The target is a radical SAM protein from Bacillales.

Target sequence: MSEHFTYDPRLKIMIPTLDKPWTTYSMQTQNLILTEWEKIRGHIPDKIIEVEKEINRKQELLNHEEDFDTSCELNGEIAELASIINDLWIWFRATQHVSPVKTHS

Starting antibody Fv, numbered sequentially along each chain: VH: EVQLVQSGAEVKKPGESLKISCKGSGYTFTNFMIGWVRQMPGKGLEWMGLISPSNSKLEYSPSFQGQVTISADKSITTAYLQWSSLKASDTAMYYCARGKVTGVLIFDSWGQGTLVTVSS VL: DIVMTQTPLSSPVTLGQPASISCRSSQSVTFGDDLNFLSWLQQRPGQPPRLLIYEGSNRFSGVPDRFSGSGAGTDFTLKISRVEAEDVGVYYCMQDLEVPDTFGGGTKVEIK

The predicted pose of the binder on its target:
């Protein structure tokens, strides 16, 4: 397990968890972090698609559900899955959080 | 019915502050993101940024970072776009749009727009 | 930033004839084998934008089948097979692969 990444059990991916400013890492360490992050990022679109499939399945169940308590439970599950997708999307585009110096150059 | 209703047109002077709103209804507000798009008079569309209302996570276009503040209040299903000090160059139509992530992001519902006019 | 270049800037079309709009990006907006981070929007005069096509080729719900999208990588096309009076407006492509999202400059479709 890289010391610069932490597993997020909700998102089910490793996310960067840097404990010092980016500029204090050596260029060699910065390159290692960026390389590892690109591998993780490359899997995010597939994870979004899988979570979307689960949302669609639960939405179909909800469309045919007549019990109020079960309907509320399904809505809550869909809301949590949707929030997971939204967070994964933002991480997928979050190159700036790992490599802020590049936005200047 | 999914609706995004924006606050009314604004006429302001340079240096004044402004906060415009986008109220979502007809859907679970925290399931979707809200994006803001600027259209200057007679010009095309410009993406300003995006917010996830469930946890207030943000993306800003570099062109607008530090120029505006995007926020949301999920308890009243409303997103906001805010300036601390308006400039004449902020004169534009501002749209909010609902973002759905399905593999890519799509803006599947749009507000009616808020015209902001800033003149001395 | 990914630059999106649309051609033509203006497309005057006789009613019932086809229109074709090109969008070229400065770098690929296709991820992996076939995930296209490319949408087409329509803005009718005096109206907000409206989604037509997502993922390069998927028609959004309620969009007539005379609209079609195609392409991959850096080259995408929106086609209107038979232009109707209600199709007058400005069409934009948009990429959402990288921050910032960027739009093409727009293509005005008008009846001649």
């Amino acid at each position: 397990m890289s010391e610069h990444f932490t597993y997020d059990p909700r998102l089910k991916i490793m996310i960067p968890t840097l404990d010092k400013p980016w500029t204090t890492y050596s260029m060699q360490t910065q390159n290692l972090i960026l390389t590892e992050w690109e591998k993780i990022r490359g899997h995010i679109p597939d994870k979004i698609i899988e979570v979307e499939k689960e949302i669609n399945r639960k939405q179909e169940l909800l469309n045919h559900e007549e019990d109020f308590d079960t309907s509320c439970e399904l809505n809550g599950e869909i809301a949590e899955l949707a929030s997971i997708i939204n967070d994964l999307w933002i991480w997928f585009r979050a190159t700036q959080h790992v490599s802020p110096v590049k936005t200047h150059s | 019915e999914v609706q995004l209703v924006q606050s009314g047109a604004e006429v302001k002077k340079p240096g004044e502050s402004l906060k415009i709103s986008c109220k979502g209804s007809g859907y679970t507000f925290t399931n979707f993101m809200i994006g803001w798009v600027r259209q200057m008079p007679g010009k095309g569309l410009e993406w300003m940024g995006l917010i996830s209302p469930s946890n207030s996570k943000l993306e800003y276009s570099p062109s607008f970072q530090g120029q505006v503040t995007i926020s949301a209040d999920k308890s009243i299903t409303t997103a906001y776009l805010q300036w601390s000090s308006l400039k004449a160059s902020d004169t534009a139509m501002y749209y909010c749009a609902r973002g759905k992530v399905t593999g890519v992001l799509i803006f599947d519902s749009w507000g009616q727009g808020t015209l902001v006019t800033v003149s001395s | 930033d990914i630059v999106m270049t649309q051609t033509p800037l203006s497309s005057p079309v006789t009613l019932g004839q086809p229109a074709s709009i090109s969008c070229r990006s400065s770098q690929s907006v296709t991820f992996g084998d076939d995930l296209n981070f490319l949408s087409w929007l329509q803005q009718r005069p005096g109206q907000p934008p409206r989604l037509l096509i997502y993922e390069g080729s998927n028609r959004f719900s309620g969009v007539p089948d005379r609209f079609s999208g195609s392409g991959a990588g850096t080259d995408f096309t929106l086609k209107i097979s038979r232009v109707e009076a209600e199709d007058v407006g400005v069409y934009y492509c948009m990429q959402d692969l990288e921050v910032p999202d960027t739009f093409g400059g727009g293509t005005k479709v008008e009846i001649k």

All structures here are computed rather than measured, so every effect on binding is a prediction.

The first mutant combines H:Met33Leu and L:Phe31Tyr (H: and L: mark the binder's heavy and light chains; target residues have no prefix). H:Met33, in CDR-H1, rests against Asn86, Trp89 and Ile90, while L:Phe31, in CDR-L1, covers Gly42, Pro45 and Phe92. The pair is predicted to be neutral, and the starting design remains the parent, the best so far. Tyrosine keeps the ring's contacts, whereas leucine retains only Asn86. Both changes preserve the general character of the side chain, which may be why they are tolerated together.

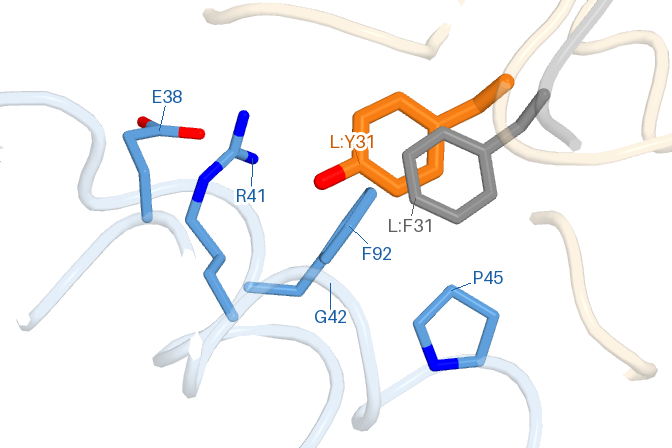
L:Phe31Tyr beside Glu38, Arg41, Gly42, Pro45 and Phe92, with the old side chain gray, the new one orange and target residues blue. Each close-up shows one of several predicted models, with close polar atoms joined by dashes; only those that persist from model to model count as bonds in the text.

H:Asn31Tyr and H:Met33Gly both alter CDR-H1, where the asparagine touches Ala82 and the methionine meets Asn86, Trp89 and Ile90. The predicted effect is strongly negative. The mutant cannot be placed reliably on the target, so its contacts are unknown. Glycine may leave a hollow and loosen the loop, or tyrosine may be too bulky beside Ala82.

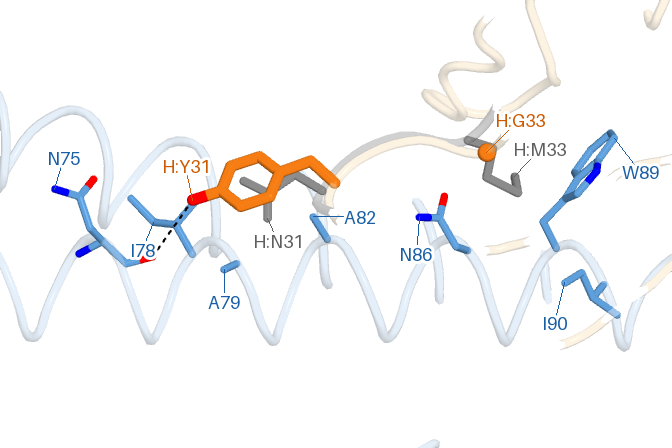
H:Asn31Tyr and H:Met33Gly, with target residues including Ala82, Asn86, Trp89 and Ile90.

In CDR-L3, L:Leu97Met and L:Val99Thr replace side chains lying against Phe92 and Arg93, respectively. This mutant comes out far behind in the prediction, with no dependable binding geometry. Methionine is more flexible than leucine, and threonine puts a hydroxyl where valine has a methyl. Either could weaken nonpolar packing despite the similar sizes.

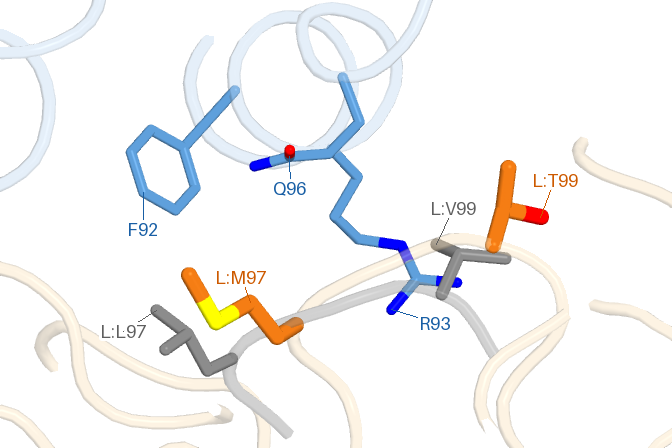
L:Leu97Met and L:Val99Thr near Phe92, Arg93 and Gln96.

H:Met33Ile with H:Leu105Tyr changes two neighbors of Trp89: the CDR-H1 methionine, which also reaches Asn86 and Ile90, and a CDR-H3 leucine. The combination is predicted to be severely harmful, and the modeled complex is too uncertain to read. Isoleucine branches close to the backbone and tyrosine is larger than leucine, so either might fit poorly around the tryptophan.

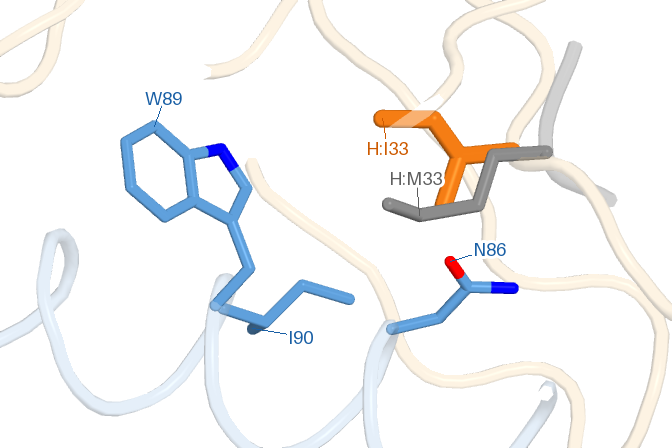
H:Met33Ile with Asn86, Trp89 and Ile90.

Next, H:Met33Asn is paired with L:Val99Tyr. In the parent, the methionine sits over Asn86, Trp89 and Ile90, and the valine leans on Arg93. These changes are predicted to be highly deleterious, and no trustworthy arrangement emerges. A short polar amide plausibly suits the largely nonpolar patch poorly, although crowding by the tyrosine could also account for the loss.

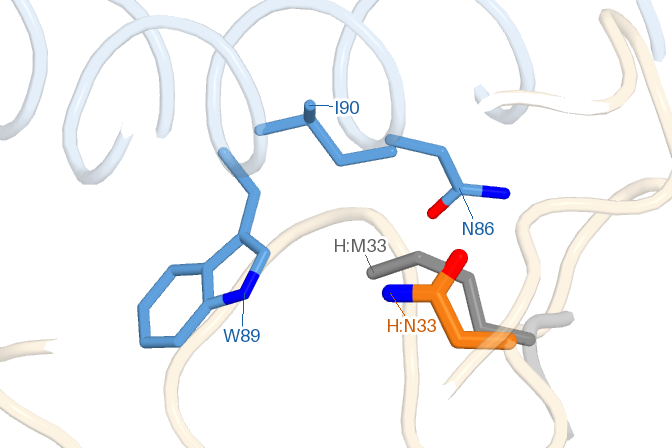
H:Met33Asn, overlaid on the parent's pose, with Asn86, Trp89 and Ile90.

H:Gly103Ala adds a methyl group to CDR-H3, where the glycine only grazes Ile48 and Trp89. The change is predicted to be helpful, and this mutant becomes the parent. The alanine now packs against Ile49. It probably buries a little more hydrophobic surface, and replacing glycine may also steady the loop.

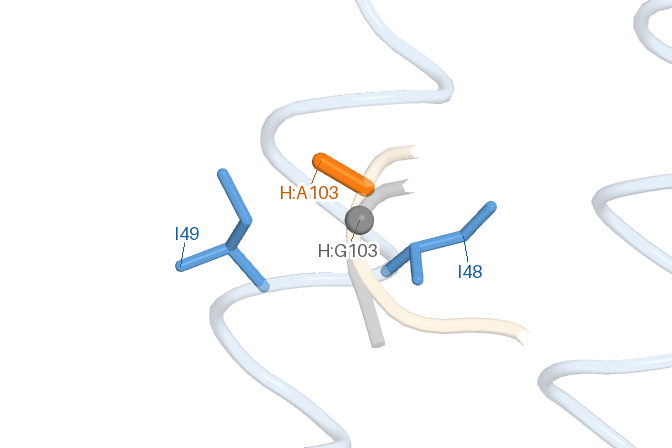
H:Gly103Ala beside Ile48 and Ile49.

In CDR-H2, H:Ser52Leu and H:Glu59Ala replace a serine that brushes Asn86 and Ile90 and a glutamate that forms a salt bridge with Arg93. The mutant falls far behind its parent in the prediction, and its position on the target is unresolved. Alanine cannot supply the charge pair, and leucine may need more room than the serine site offers. The two costs cannot be separated.

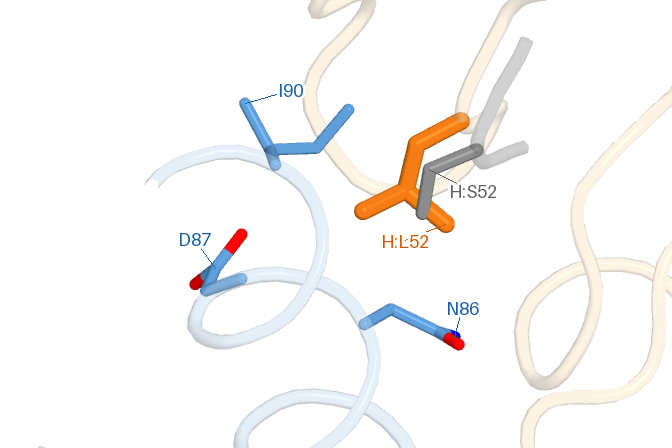
H:Ser52Leu with Asn86, Asp87 and Ile90.

L:Leu35Phe enlarges a CDR-L1 residue resting on Pro45, while L:Val99Ala trims the CDR-L3 residue against Arg93. The predicted effect is negative. Phenylalanine keeps Pro45 and adds Ile49, alanine still touches Arg93, and H:Ser52 gains a hydrogen bond to Asn86. These contacts do not explain the decline, a reminder that touching more residues need not mean a better fit.

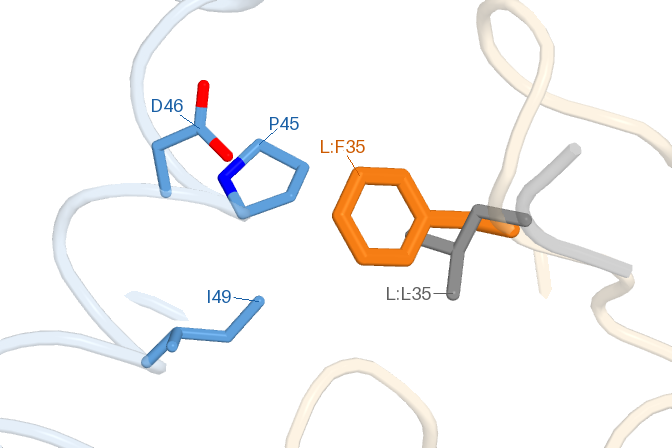
L:Leu35Phe near Pro45, Asp46 and Ile49.

H:Thr102Asn and L:Asp101Glu change a CDR-H3 threonine packed against Glu52 and a CDR-L3 aspartate salt-bridged to Arg93. Together they are predicted to be very harmful, leaving no credible model of the contacts. Glutamate keeps the charge but carries it farther out, which could spoil the pairing geometry. Losing threonine's branched shape is another possible cause.

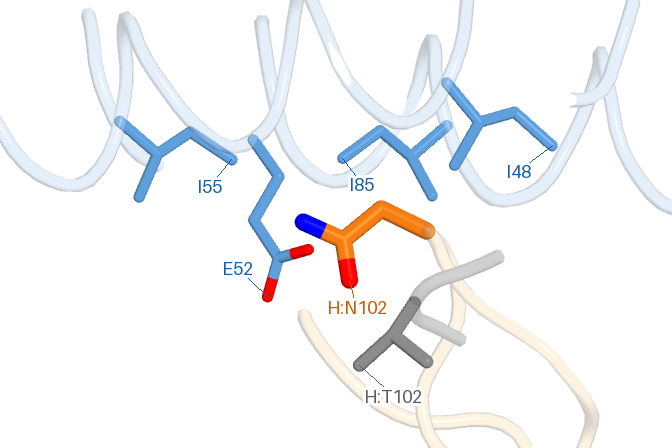
H:Thr102Asn, overlaid on the parent's pose, with Ile48, Glu52, Ile55 and Ile85.

H:Met33His alone replaces the side chain spanning Asn86, Trp89 and Ile90. It is predicted to be strongly deleterious. There is no reliable structure to inspect, but here the loss belongs to a single change. The likely reason is that burying histidine's polar ring against Trp89 and Ile90 leaves its nitrogens without good hydrogen-bond partners.

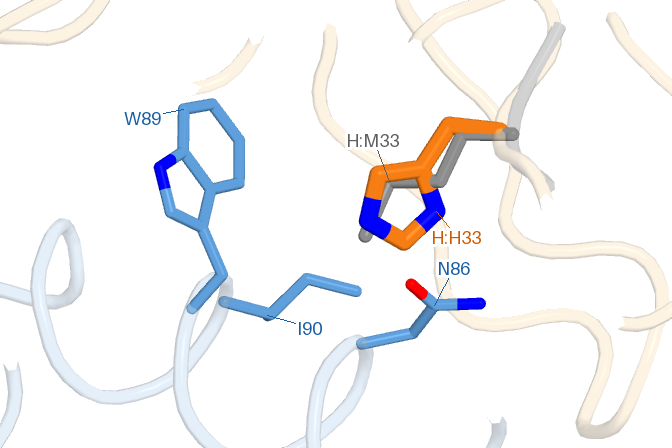
H:Met33His, overlaid on the parent's pose, with Asn86, Trp89 and Ile90.

H:Ser52Asn puts an amide in place of the CDR-H2 serine that lightly contacts Asn86 and Ile90. In the prediction, the mutant comes out behind by a wide margin. The asparagine hydrogen-bonds to Asp87 and to both the backbone and side chain of Ser83, and it lies against Asn86. H:Ser54 also gains a hydrogen bond to Ser83. However, H:Lys57 loses its salt bridge with Asp87, H:Thr102 leaves Glu52, and H:Ala103 leaves Ile49. The new local bonds seem to shift the binder at the expense of more valuable contacts. Together with the leucine mutant, this suggests that the position needs a small residue.

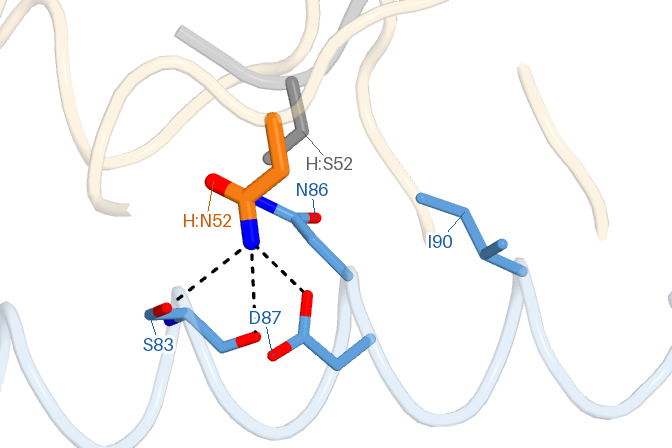
H:Ser52Asn with Ser83, Asn86, Asp87 and Ile90.

H:Ile106His and H:Phe107Tyr alter CDR-H3 residues that have no persistent contact with the target. The pair is predicted to be beneficial, and both changes pass into the parent. Neither new side chain engages the target steadily, but nearby H:Val104 now packs against Trp89. The benefit is probably indirect, through the shape of the loop, and cannot be assigned to either change alone.

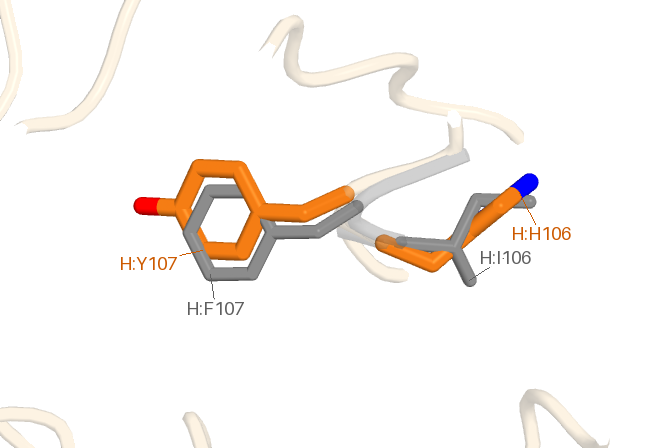
H:Ile106His and H:Phe107Tyr, with no target residue close enough to be drawn.

H:Met33Phe comes with L:Asp96Leu. The methionine contacts Asn86, Trp89 and Ile90, while the CDR-L3 aspartate lies against Trp89 and has a backbone hydrogen bond with Arg93. The predicted effect is positive, and this mutant is the new parent. Both replacements keep the same partners, including that hydrogen bond, so the gain may lie in the quality of the packing. Phenylalanine offers a broad ring without histidine's polarity, and leucine avoids burying a charge against the tryptophan. Either or both could be responsible.

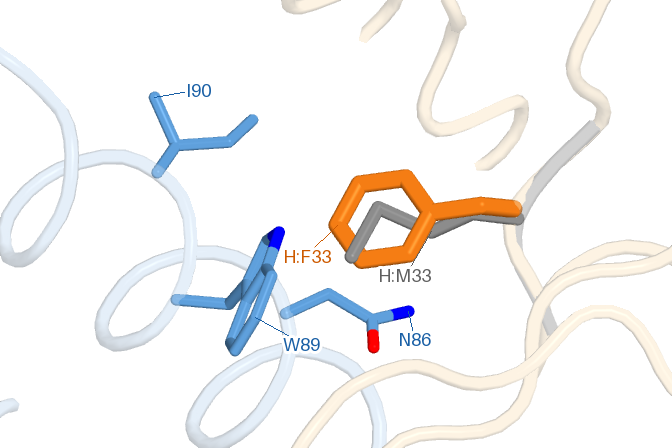
H:Met33Phe with Asn86, Trp89 and Ile90.

H:Phe33Lys exchanges the ring covering Asn86, Trp89 and Ile90 for a flexible, charged chain. The change is predicted to be severely harmful. Lysine still reaches Asn86 and Trp89 but gives up Ile90. Elsewhere, H:Asn31 loses its backbone hydrogen bond to Asn86, H:Val101 parts from Ile48, and H:Val104 from Trp89. A charge on this patch appears to unsettle both CDR-H1 and CDR-H3, consistent with the poor showing of polar residues here.

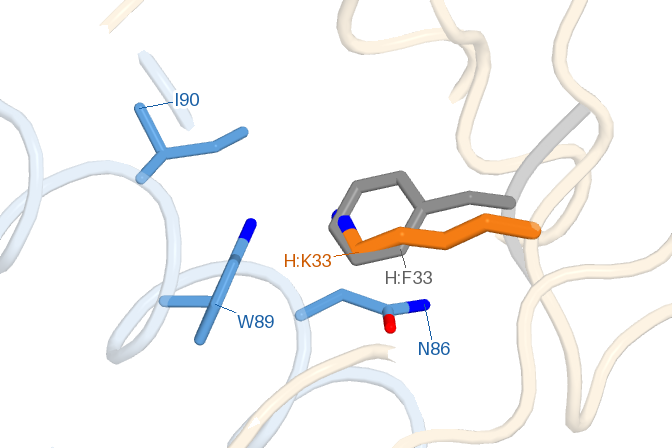
H:Phe33Lys with Asn86, Trp89 and Ile90.

H:Val104Ile lengthens a CDR-H3 side chain that sits against Trp89. It is predicted to be harmless, with no clear gain, so the parent keeps valine. Isoleucine makes the same contact, and its extra carbon apparently finds little more to bury.

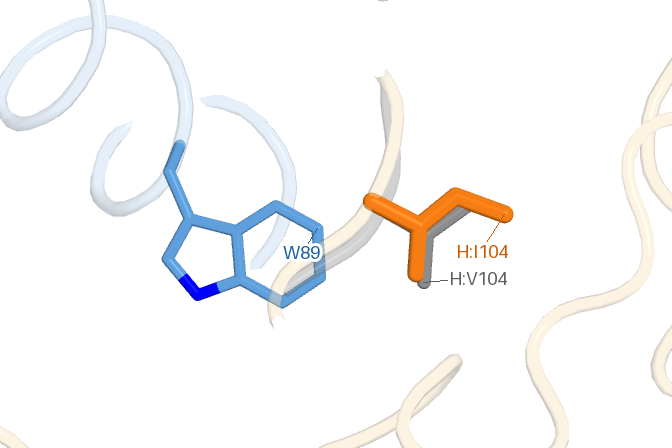
H:Val104Ile beside Trp89.

The best design overall carries H:Met33Phe, H:Gly103Ala, H:Ile106His, H:Phe107Tyr and L:Asp96Leu. It comes out far ahead of the starting design in the prediction, and its interface is modeled with confidence.

Its sequence: VH: EVQLVQSGAEVKKPGESLKISCKGSGYTFTNFFIGWVRQMPGKGLEWMGLISPSNSKLEYSPSFQGQVTISADKSITTAYLQWSSLKASDTAMYYCARGKVTAVLHYDSWGQGTLVTVSS VL: DIVMTQTPLSSPVTLGQPASISCRSSQSVTFGDDLNFLSWLQQRPGQPPRLLIYEGSNRFSGVPDRFSGSGAGTDFTLKISRVEAEDVGVYYCMQLLEVPDTFGGGTKVEIK

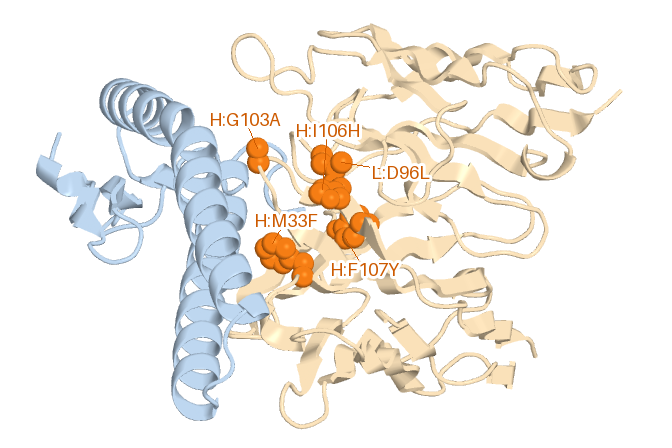
The whole final complex, with the target pale blue, the binder pale orange and side chains that differ from the start as orange spheres.

Against this target, the predictions favor a nonpolar enclosure for Trp89, formed by H:Phe33, H:Val101, H:Val104, H:Leu105, L:Phe37 and L:Leu96. Position H:33 prefers a sizable hydrophobic side chain. Phenylalanine and methionine both reach Ile90, and leucine is tolerated in its pairing, but the isoleucine mutant warns that hydrophobicity may not suffice. The packing continues outward, with H:Val101 on Ile48 and Ile85, H:Ala103 on Ile49, L:Phe31 and L:Leu35 on Pro45, and L:Phe31, L:Phe37 and L:Leu97 on Phe92. H:His106 and H:Tyr107 are favored as a pair, perhaps as support for CDR-H3.

Around that core, the predictions favor keeping H:Glu59 and L:Asp101 as acidic partners for Arg93, with L:Val99 alongside, and H:Asn55 and H:Lys57 as polar and basic partners for Asp87. They also favor a small residue at H:52. The clearest things to avoid are histidine or lysine at H:33 and asparagine at H:52, each strongly unfavorable on its own. Changes at H:31, H:59, H:102, H:105, L:35, L:97, L:99 and L:101 appear only in losing pairs, so the evidence against each is weaker, but even conservative swaps among them come with large predicted losses.